User: The target is N-acetyl-S-hydroxy-L-cysteine reductase from Bacillales, paired with a 93-residue minibinder.

Target sequence: MSDVVNIVVWSKKGCSYCEEVKNYLNEKGFPFQNIDVSEKEKLRDILQVKYGVRHVPVVEIGRGNQYQGITEIGIEHLDLALANHAQIKEAKR

Starting binder: SAEEEELMAELAARAAAQGGNSPRSRRFRRLQRHLYRVHRRQGIDVDDIRAILRPFSEDRMHALRRLVKRLAREAGEEEEVAEIEADEAEEAG

The two are predicted to dock like this:
Amino acid sequence: MSDVVNIVVWSKKGCSYCEEVKNYLNEKGFPFQNIDVSEKEKLRDILQVKYGVRHVPVVEIGRGNQYQGITEIGIEHLDLALANHAQIKEAKR
Amino acid sequence: SAEEEELMAELAARAAAQGGNSPRSRRFRRLQRHLYRVHRRQGIDVDDIRAILRPFSEDRMHALRRLVKRLAREAGEEEEVAEIEADEAEEAG
């Protein structure tokens, strides 16, 4: 049960990079939950507590009790984090 | 409520995987319960709250406590603020 990688994307309306992140995850077959902060700005307080940032997108990736937040611009940061958690994709190539 | 009970059971199970039935771990879970209540009253969807409550690093407990206490005070939840302050005092003793 706890072997599945859990992915949460924090996003807002009108954010093209947020959509790029979601499209990438869909293409790779990673299910994720979207948290939209557009009219719930108090939720940015949570990002600040968790990761020290208030911007979006932020991608949370984790398994069991090991979670990280990807706050940097660039799909390569997300790709590297996914490889570290999943490891299965490389074996399938 | 059944929703709240299910969520707290989930958090307890995650804590058990981390070896967490210490007084500090229990205080952290009580803080997460307060965060759930505040956000639920603000109309935030339970699936978003569940994602918010994924395991924080317990190193972030002080920042989370400040946030939850502020949110509870803004909502006029005097009993919850008192409970949070009691947990804070117990930790200091």
């Amino acid at each position: 049960m706890s072997d599945v990688v859990n992915i949460v994307v924090w996003s807002k309306k009108g954010c093209s990079y947020c959509e790029e992140v979601k499209n990438y995850l869909n293409e790779k077959g990673f299910p994720f939950q979207n948290i939209d902060v557009s009219e719930k700005e108090k939720l940015r307080d949570i990002l600040q507590v968790k990761y020290g940032v208030r911007h979006v997108p932020v991608v949370e990736i984790g398994r069991g009790n090991q979670y990280q937040g990807i706050t940097e611009i660039g799909i390569e940061h997300l790709d590297l984090a996914l490889a570290n958690h999943a490891q299965i994709k490389e074996a399938k190539r | 409520s059944a929703e709240e009970e299910e969520l707290m059971a989930e958090l307890a199970a995650r804590a058990a995987a981390q070896g967490g039935n210490s007084p500090r771990s229990r205080r952290f879970r009580r803080l997460q319960r307060h965060l759930y209540r505040v956000h639920r009253r603000q109309g935030i969807d339970v699936d978003d709250i569940r994602a918010i409550l994924r395991p924080f690093s317990e190193d972030r407990m002080h920042a989370l406590r400040r946030l939850v206490k502020r949110l509870a005070r803004e909502a006029g939840e005097e009993e919850e603020v008192a409970e949070i302050e009691a947990d804070e005092a117990e930790e200091a003793g």

Where do they meet?

Model: The site centers on a target helix carrying K42, D45, I46, V49 and K50, beside strand residues including V8, W10, I35 and Y67. The binder covers it mainly with helices 2, 3 and 4 and the loop after helix 3. All structures and outcomes here are predictions, with no affinity measurements behind them. Each design is compared with the best so far, called the reference.

User: What does D48S do to the starting binder?

Model: Predicted binding is unchanged. D48, on helix 3, forms a salt bridge with target K40, whereas serine only grazes target I35. That bridge appears dispensable, perhaps because exposed charges are already well solvated. The start remains the reference.

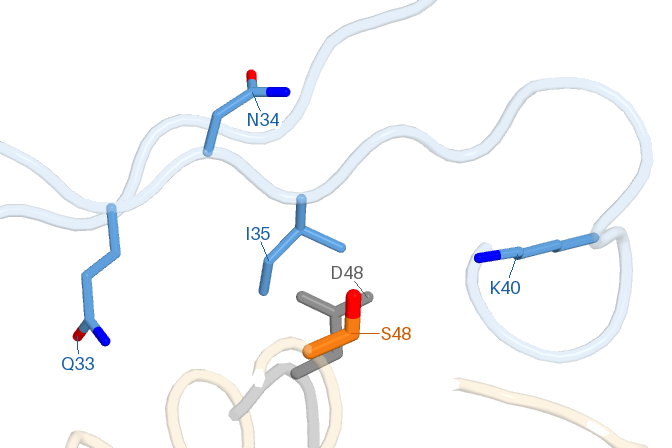
D48S near target Q33, I35 and K40, with the old side chain gray, the new one orange and target residues blue. Only one of the repeated predictions is pictured each time, with dashes for its possible hydrogen bonds; only those that persist from model to model count as bonds in the text.

User: What about Q42W with L67K?

Model: The modelled interaction gets weaker, so neither is kept. In the reference, Q42 on helix 2 brushes target K42, and L67 on helix 4 rests against target D45 and V49. The variant cannot be placed reliably. Tryptophan's bulk or a charge on the nonpolar patch could be responsible.

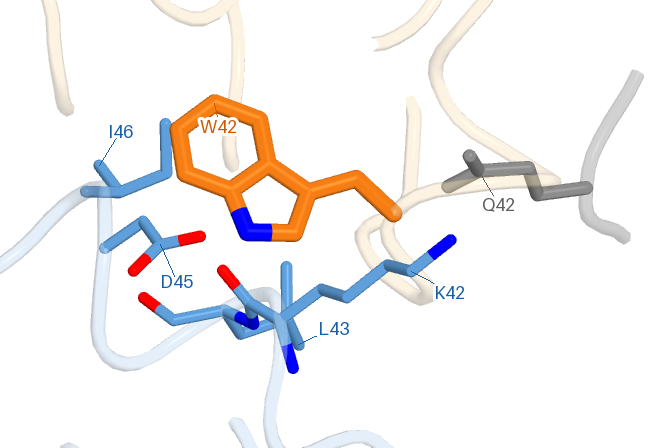
Q42W, with the variant laid onto the earlier pose, near target K42, L43, D45 and I46.

User: And F56W?

Model: Predicted binding is reduced. F56 reaches from its loop to target V49 and K50, while the tryptophan design has no trustworthy pose. The larger ring may not fit there, and phenylalanine stays.

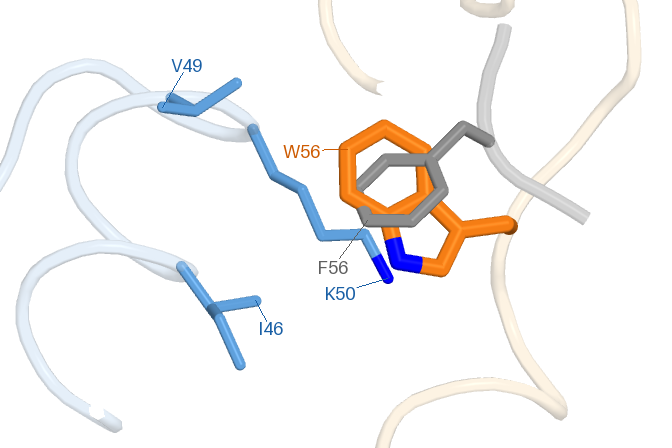
F56W beside target I46, V49 and K50.

User: How does E58P fare?

Model: It leaves predicted binding unchanged and is set aside. Neither residue at this loop position makes a lasting target contact, which may explain the tolerance, although binder L71 settles against target K42.

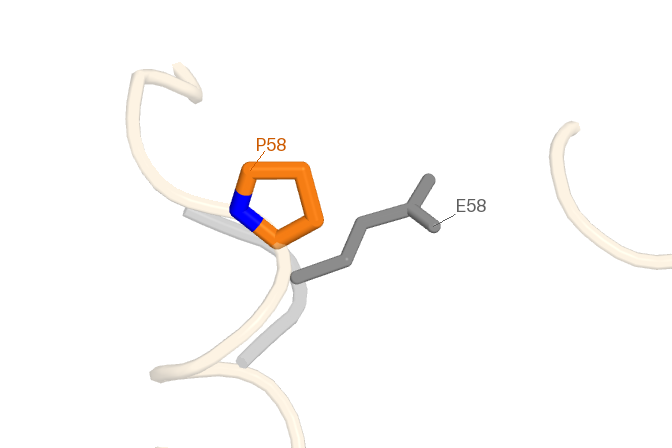
E58P, with no target residue close enough to draw.

User: What happens with L35F and L71T together?

Model: The modelled interaction gets stronger. On helix 2, F35 lies against target I46 as leucine does. On helix 4, T71 packs against target K42, which leucine scarcely reaches. Binder R60 also gains a hydrogen bond to the target K50 backbone, and binder L67 meets target I46. The fit around the target helix seems closer, though neither substitution can take sole credit. Both enter the reference.

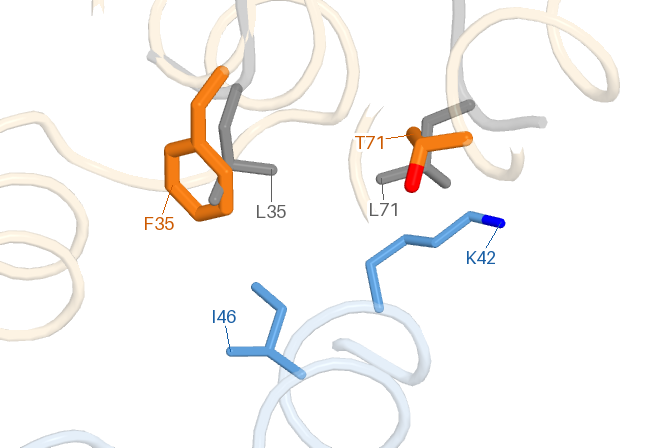
L35F and L71T with target K42 and I46.

User: And I52V on that background?

Model: Predicted binding is reduced, so I52 stays. Both residues, on helix 3, sit against target W10 and I46 and hydrogen-bond through their backbone to target K50. Contacts even appear elsewhere, so they do not explain the loss. Valine, one carbon smaller, may fill this hydrophobic spot less completely.

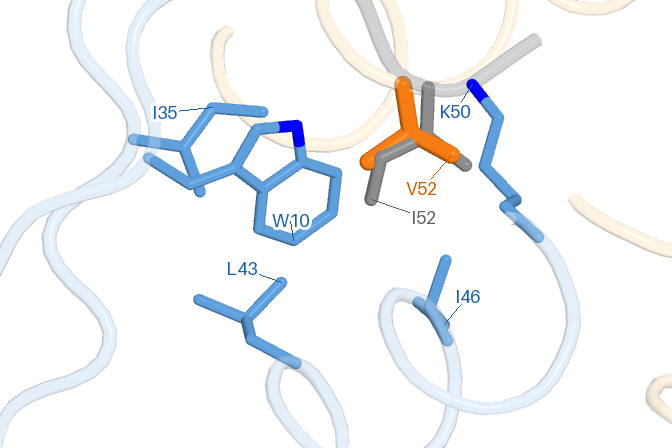
I52V among target W10, I35, L43, I46 and K50.

User: What does T71S do?

Model: The modelled interaction holds steady. Serine trades threonine's packing against target K42 for a hydrogen bond to it. Binder H39 and I44 also reach that lysine, while binder F35 leaves target I46. The gains and losses may cancel, and the reference keeps T71.

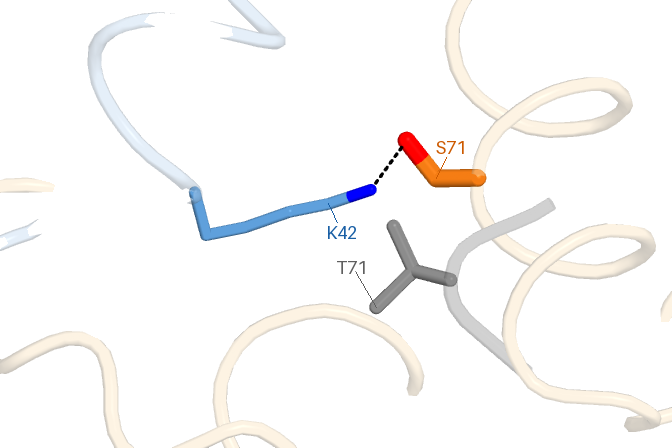
T71S next to target K42.

User: How about F35Y?

Model: Predicted binding is improved, and Y35 is carried forward. The ring still rests on target I46, with no hydrogen bond to the target evident for its hydroxyl. The gains lie elsewhere: binder H39 meets target K42, binder F56 meets target I46, and the backbone of binder P55 hydrogen-bonds to target K50. Tyrosine may help by adjusting how the whole binder sits.

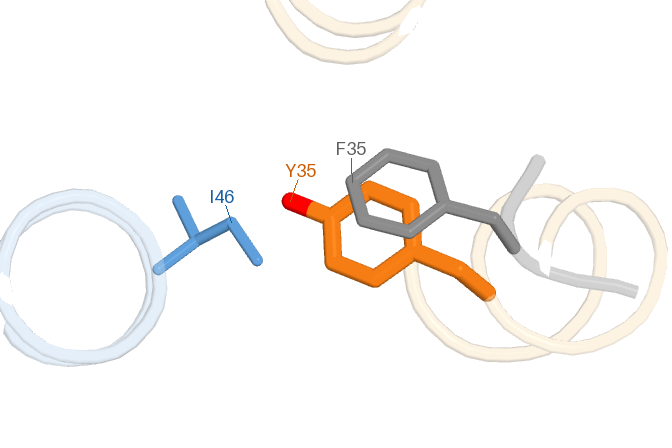
F35Y beside target I46.

User: What comes of I44V?

Model: The modelled interaction gets much weaker, and I44 is retained. This residue, in the loop between helices 2 and 3, only skims target L43, and the variant has no dependable pose. So light a contact hardly explains the drop; isoleucine might instead help hold the binder's helices in position.

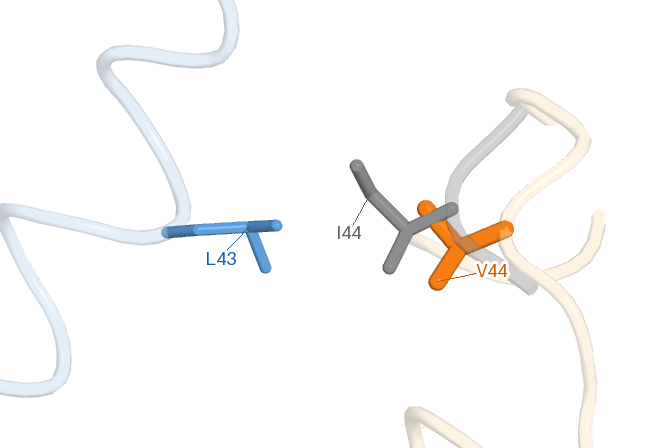
I44V near target L43.

User: And Q42H?

Model: Predicted binding is sharply reduced. In this reference binder Q42 packs against target K42, which histidine hardly reaches. The three contacts that arrive with Y35 also disappear, suggesting that the disturbance spreads across the interface. Glutamine stays.

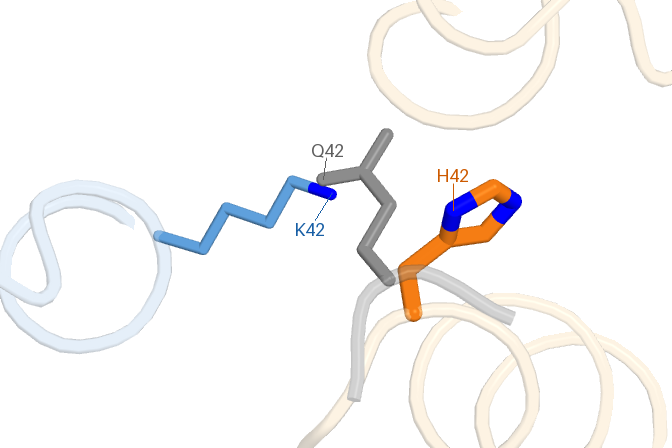
Q42H beside target K42.

User: What about R14E with Y35L?

Model: The pair weakens the modelled interaction and is dropped. On helix 1, R14 hydrogen-bonds to the backbone of target G64, whereas glutamate merely rests against that residue. L35 keeps only a faint touch on target I46, and the same three contacts vanish, though others form. That fits a preference for a ring at binder position 35, but R14E may contribute too.

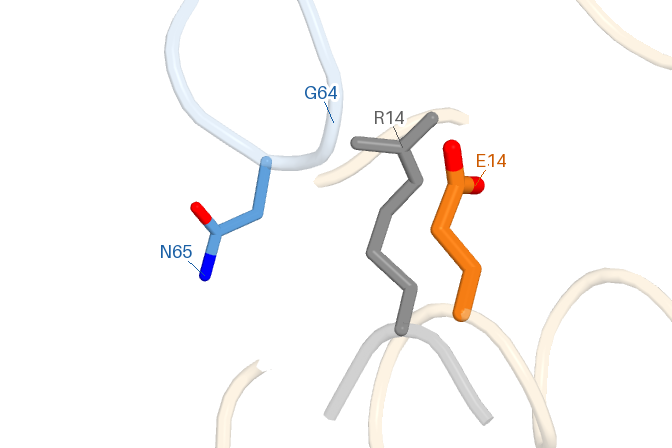
R14E near target G64 and N65.

User: How does P55T turn out?

Model: Predicted binding is improved. Like proline, threonine at the end of helix 3 lies against target Y67 and makes a backbone hydrogen bond to target K50. Its hydroxyl adds hydrogen bonds to target K50 and E60, which proline's side chain cannot offer, and these plausibly account for the gain. Binder R60 also bonds to the target V49 backbone and binder E74 forms a salt bridge with target K42, while binder H39 and Q42 ease off that lysine. T55 joins the reference.

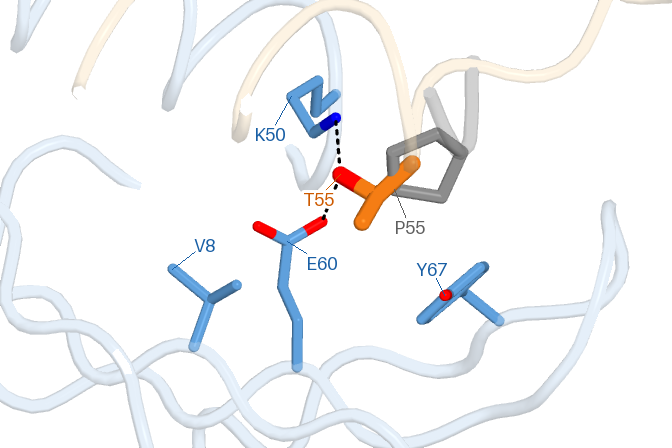
P55T among target V8, K50, E60 and Y67.

User: What does D47E change?

Model: The modelled interaction stays about the same. D47 on helix 3 grazes target Q33, and E47 hydrogen-bonds to it through its backbone. That bond does not use the longer side chain and apparently adds little, so D47 remains.

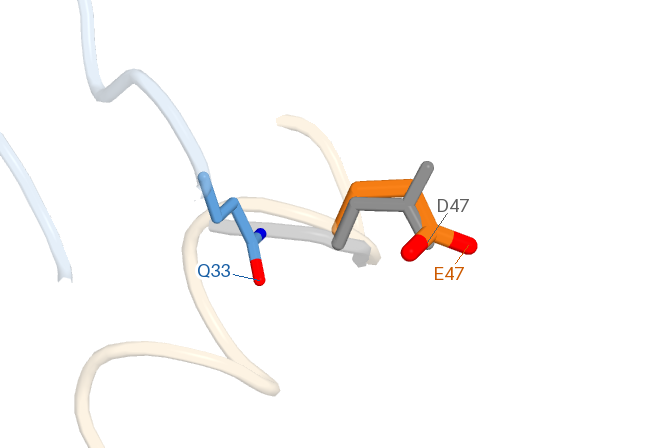
D47E next to target Q33.

User: And A63G?

Model: Predicted binding is unchanged, and the reference stands. Either residue on helix 4 makes only glancing contact with target V49. Binder R60 loses its hydrogen bond to that valine's backbone, which suggests the bond is not essential.

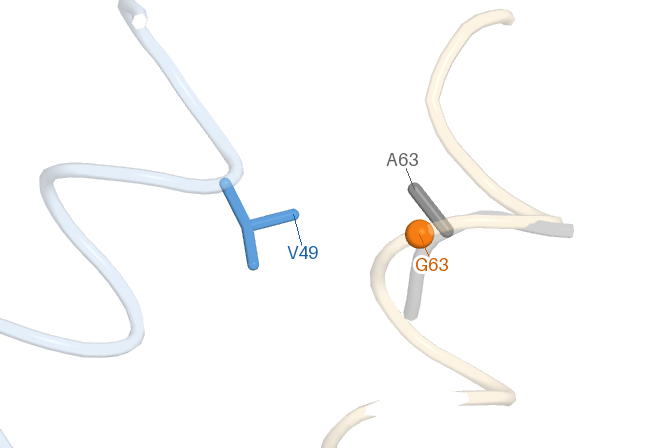
A63G near target V49.

User: What does Q42H do in the current reference?

Model: This time predicted binding is unchanged. Glutamine now only brushes target K42, while histidine packs against it, as does binder H39. Binder T55 loses its backbone bond to target K50. Q42 is kept, but it seems to matter less once T55 is present: a substitution's effect depends on its background.

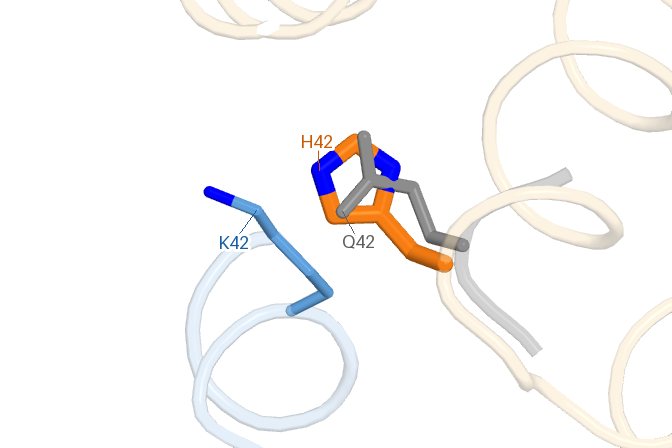
Q42H with target K42.

User: How about Q18S with T71Y?

Model: The modelled interaction becomes far weaker, so neither is adopted. On helix 1, serine nearly loses glutamine's contact with target N65. Y71 still meets target K42 and adds packing and a hydrogen bond to target D45, but binder F56 loses target I46 and binder L67 loses target V49. The large ring may pry the hydrophobic center apart, though its effect cannot be separated from that of Q18S.

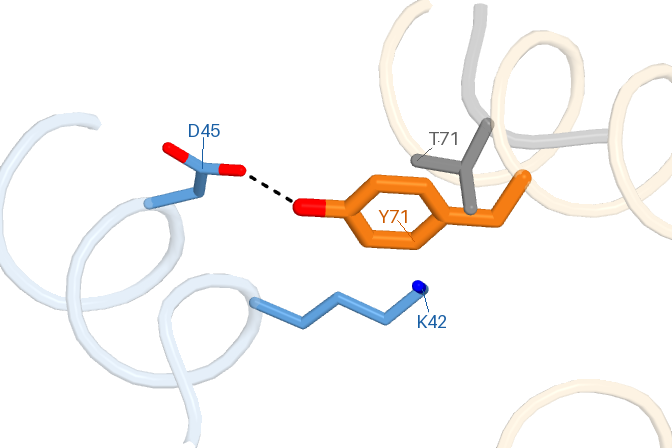
T71Y beside target K42 and D45.

User: And Q18S with T55W?

Model: Predicted binding is greatly reduced, leaving the reference as it is. No reliable pose emerges to show what becomes of the contact between binder Q18 and target N65. Tryptophan lacks the hydroxyl that bonds to target K50 and E60 and may crowd target Y67. Still, Q18S is shared with the previous design and could contribute to both losses.

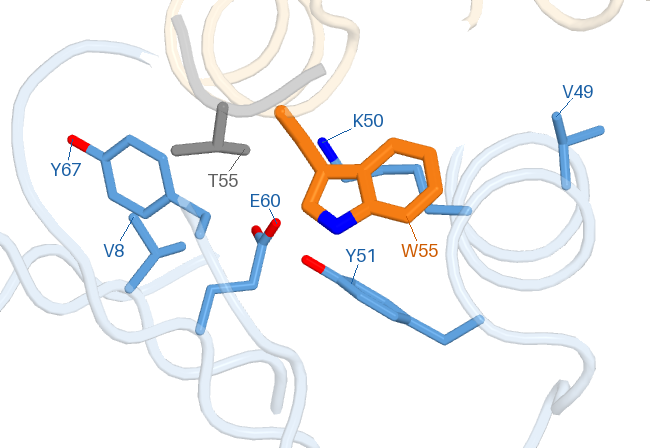
T55W, with the variant laid onto the earlier pose, near target V8, K50, E60 and Y67.

User: What about F56W with L67M?

Model: This pair makes the modelled interaction much weaker and is not kept. W56 holds target V49 and K50 but loses I46, while M67 holds target I46 and V49 but loses D45. Binder Y35 and T71 also lose their packing on the target. Tryptophan is a plausible cause, since F56W alone lowers predicted binding, but methionine's share is unknown.

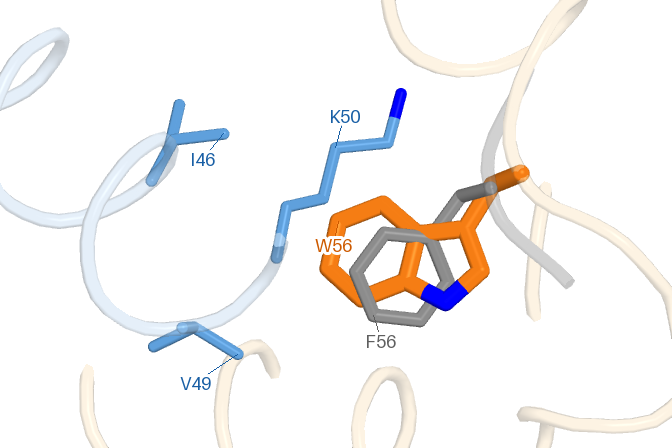
F56W with target I46, V49 and K50.

User: Which design ranks highest overall?

Model: The one carrying L35Y, P55T and L71T, whose predicted binding is greatly improved over the start and whose interface is modelled with confidence.

Its sequence: SAEEEELMAELAARAAAQGGNSPRSRRFRRLQRHYYRVHRRQGIDVDDIRAILRTFSEDRMHALRRLVKRTAREAGEEEEVAEIEADEAEEAG

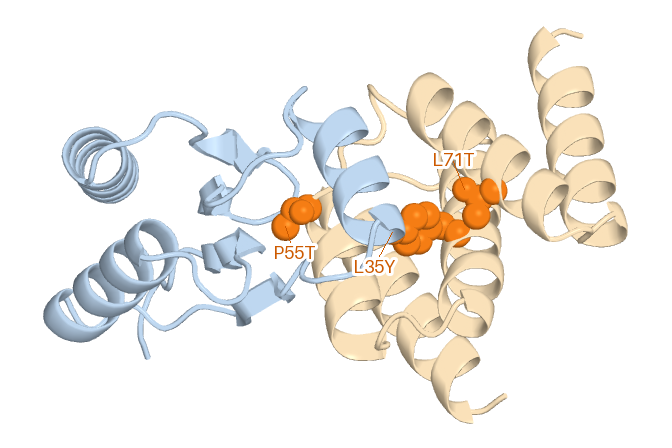
The whole final complex, with the target pale blue, the binder pale orange and side chains that differ from the start as orange spheres.

User: What does this target want from a binder?

Model: The predictions favor closely fitted hydrophobic cover over target W10, I46 and V49. On the binder, that means isoleucine at 52, phenylalanine at 56 and an aromatic ring, preferably tyrosine, at 35. Leucine at 67 shares that surface, though it is never varied alone, and isoleucine at 44 matters despite its modest contact.

Around this center, they favor small polar side chains: threonine at binder 55 to hydrogen-bond with target K50 and E60, and threonine or serine at binder 71 beside target K42. Binder positions 47, 48, 58 and 63 tolerate the substitutions tried, and glutamine is the safer choice at 42.

They disfavor trimming binder I44 or I52 to valine and enlarging F56 to tryptophan. Large rings at binder 42, 55 or 71, lysine at 67 and serine at 18 also look risky, though that evidence comes only from paired substitutions.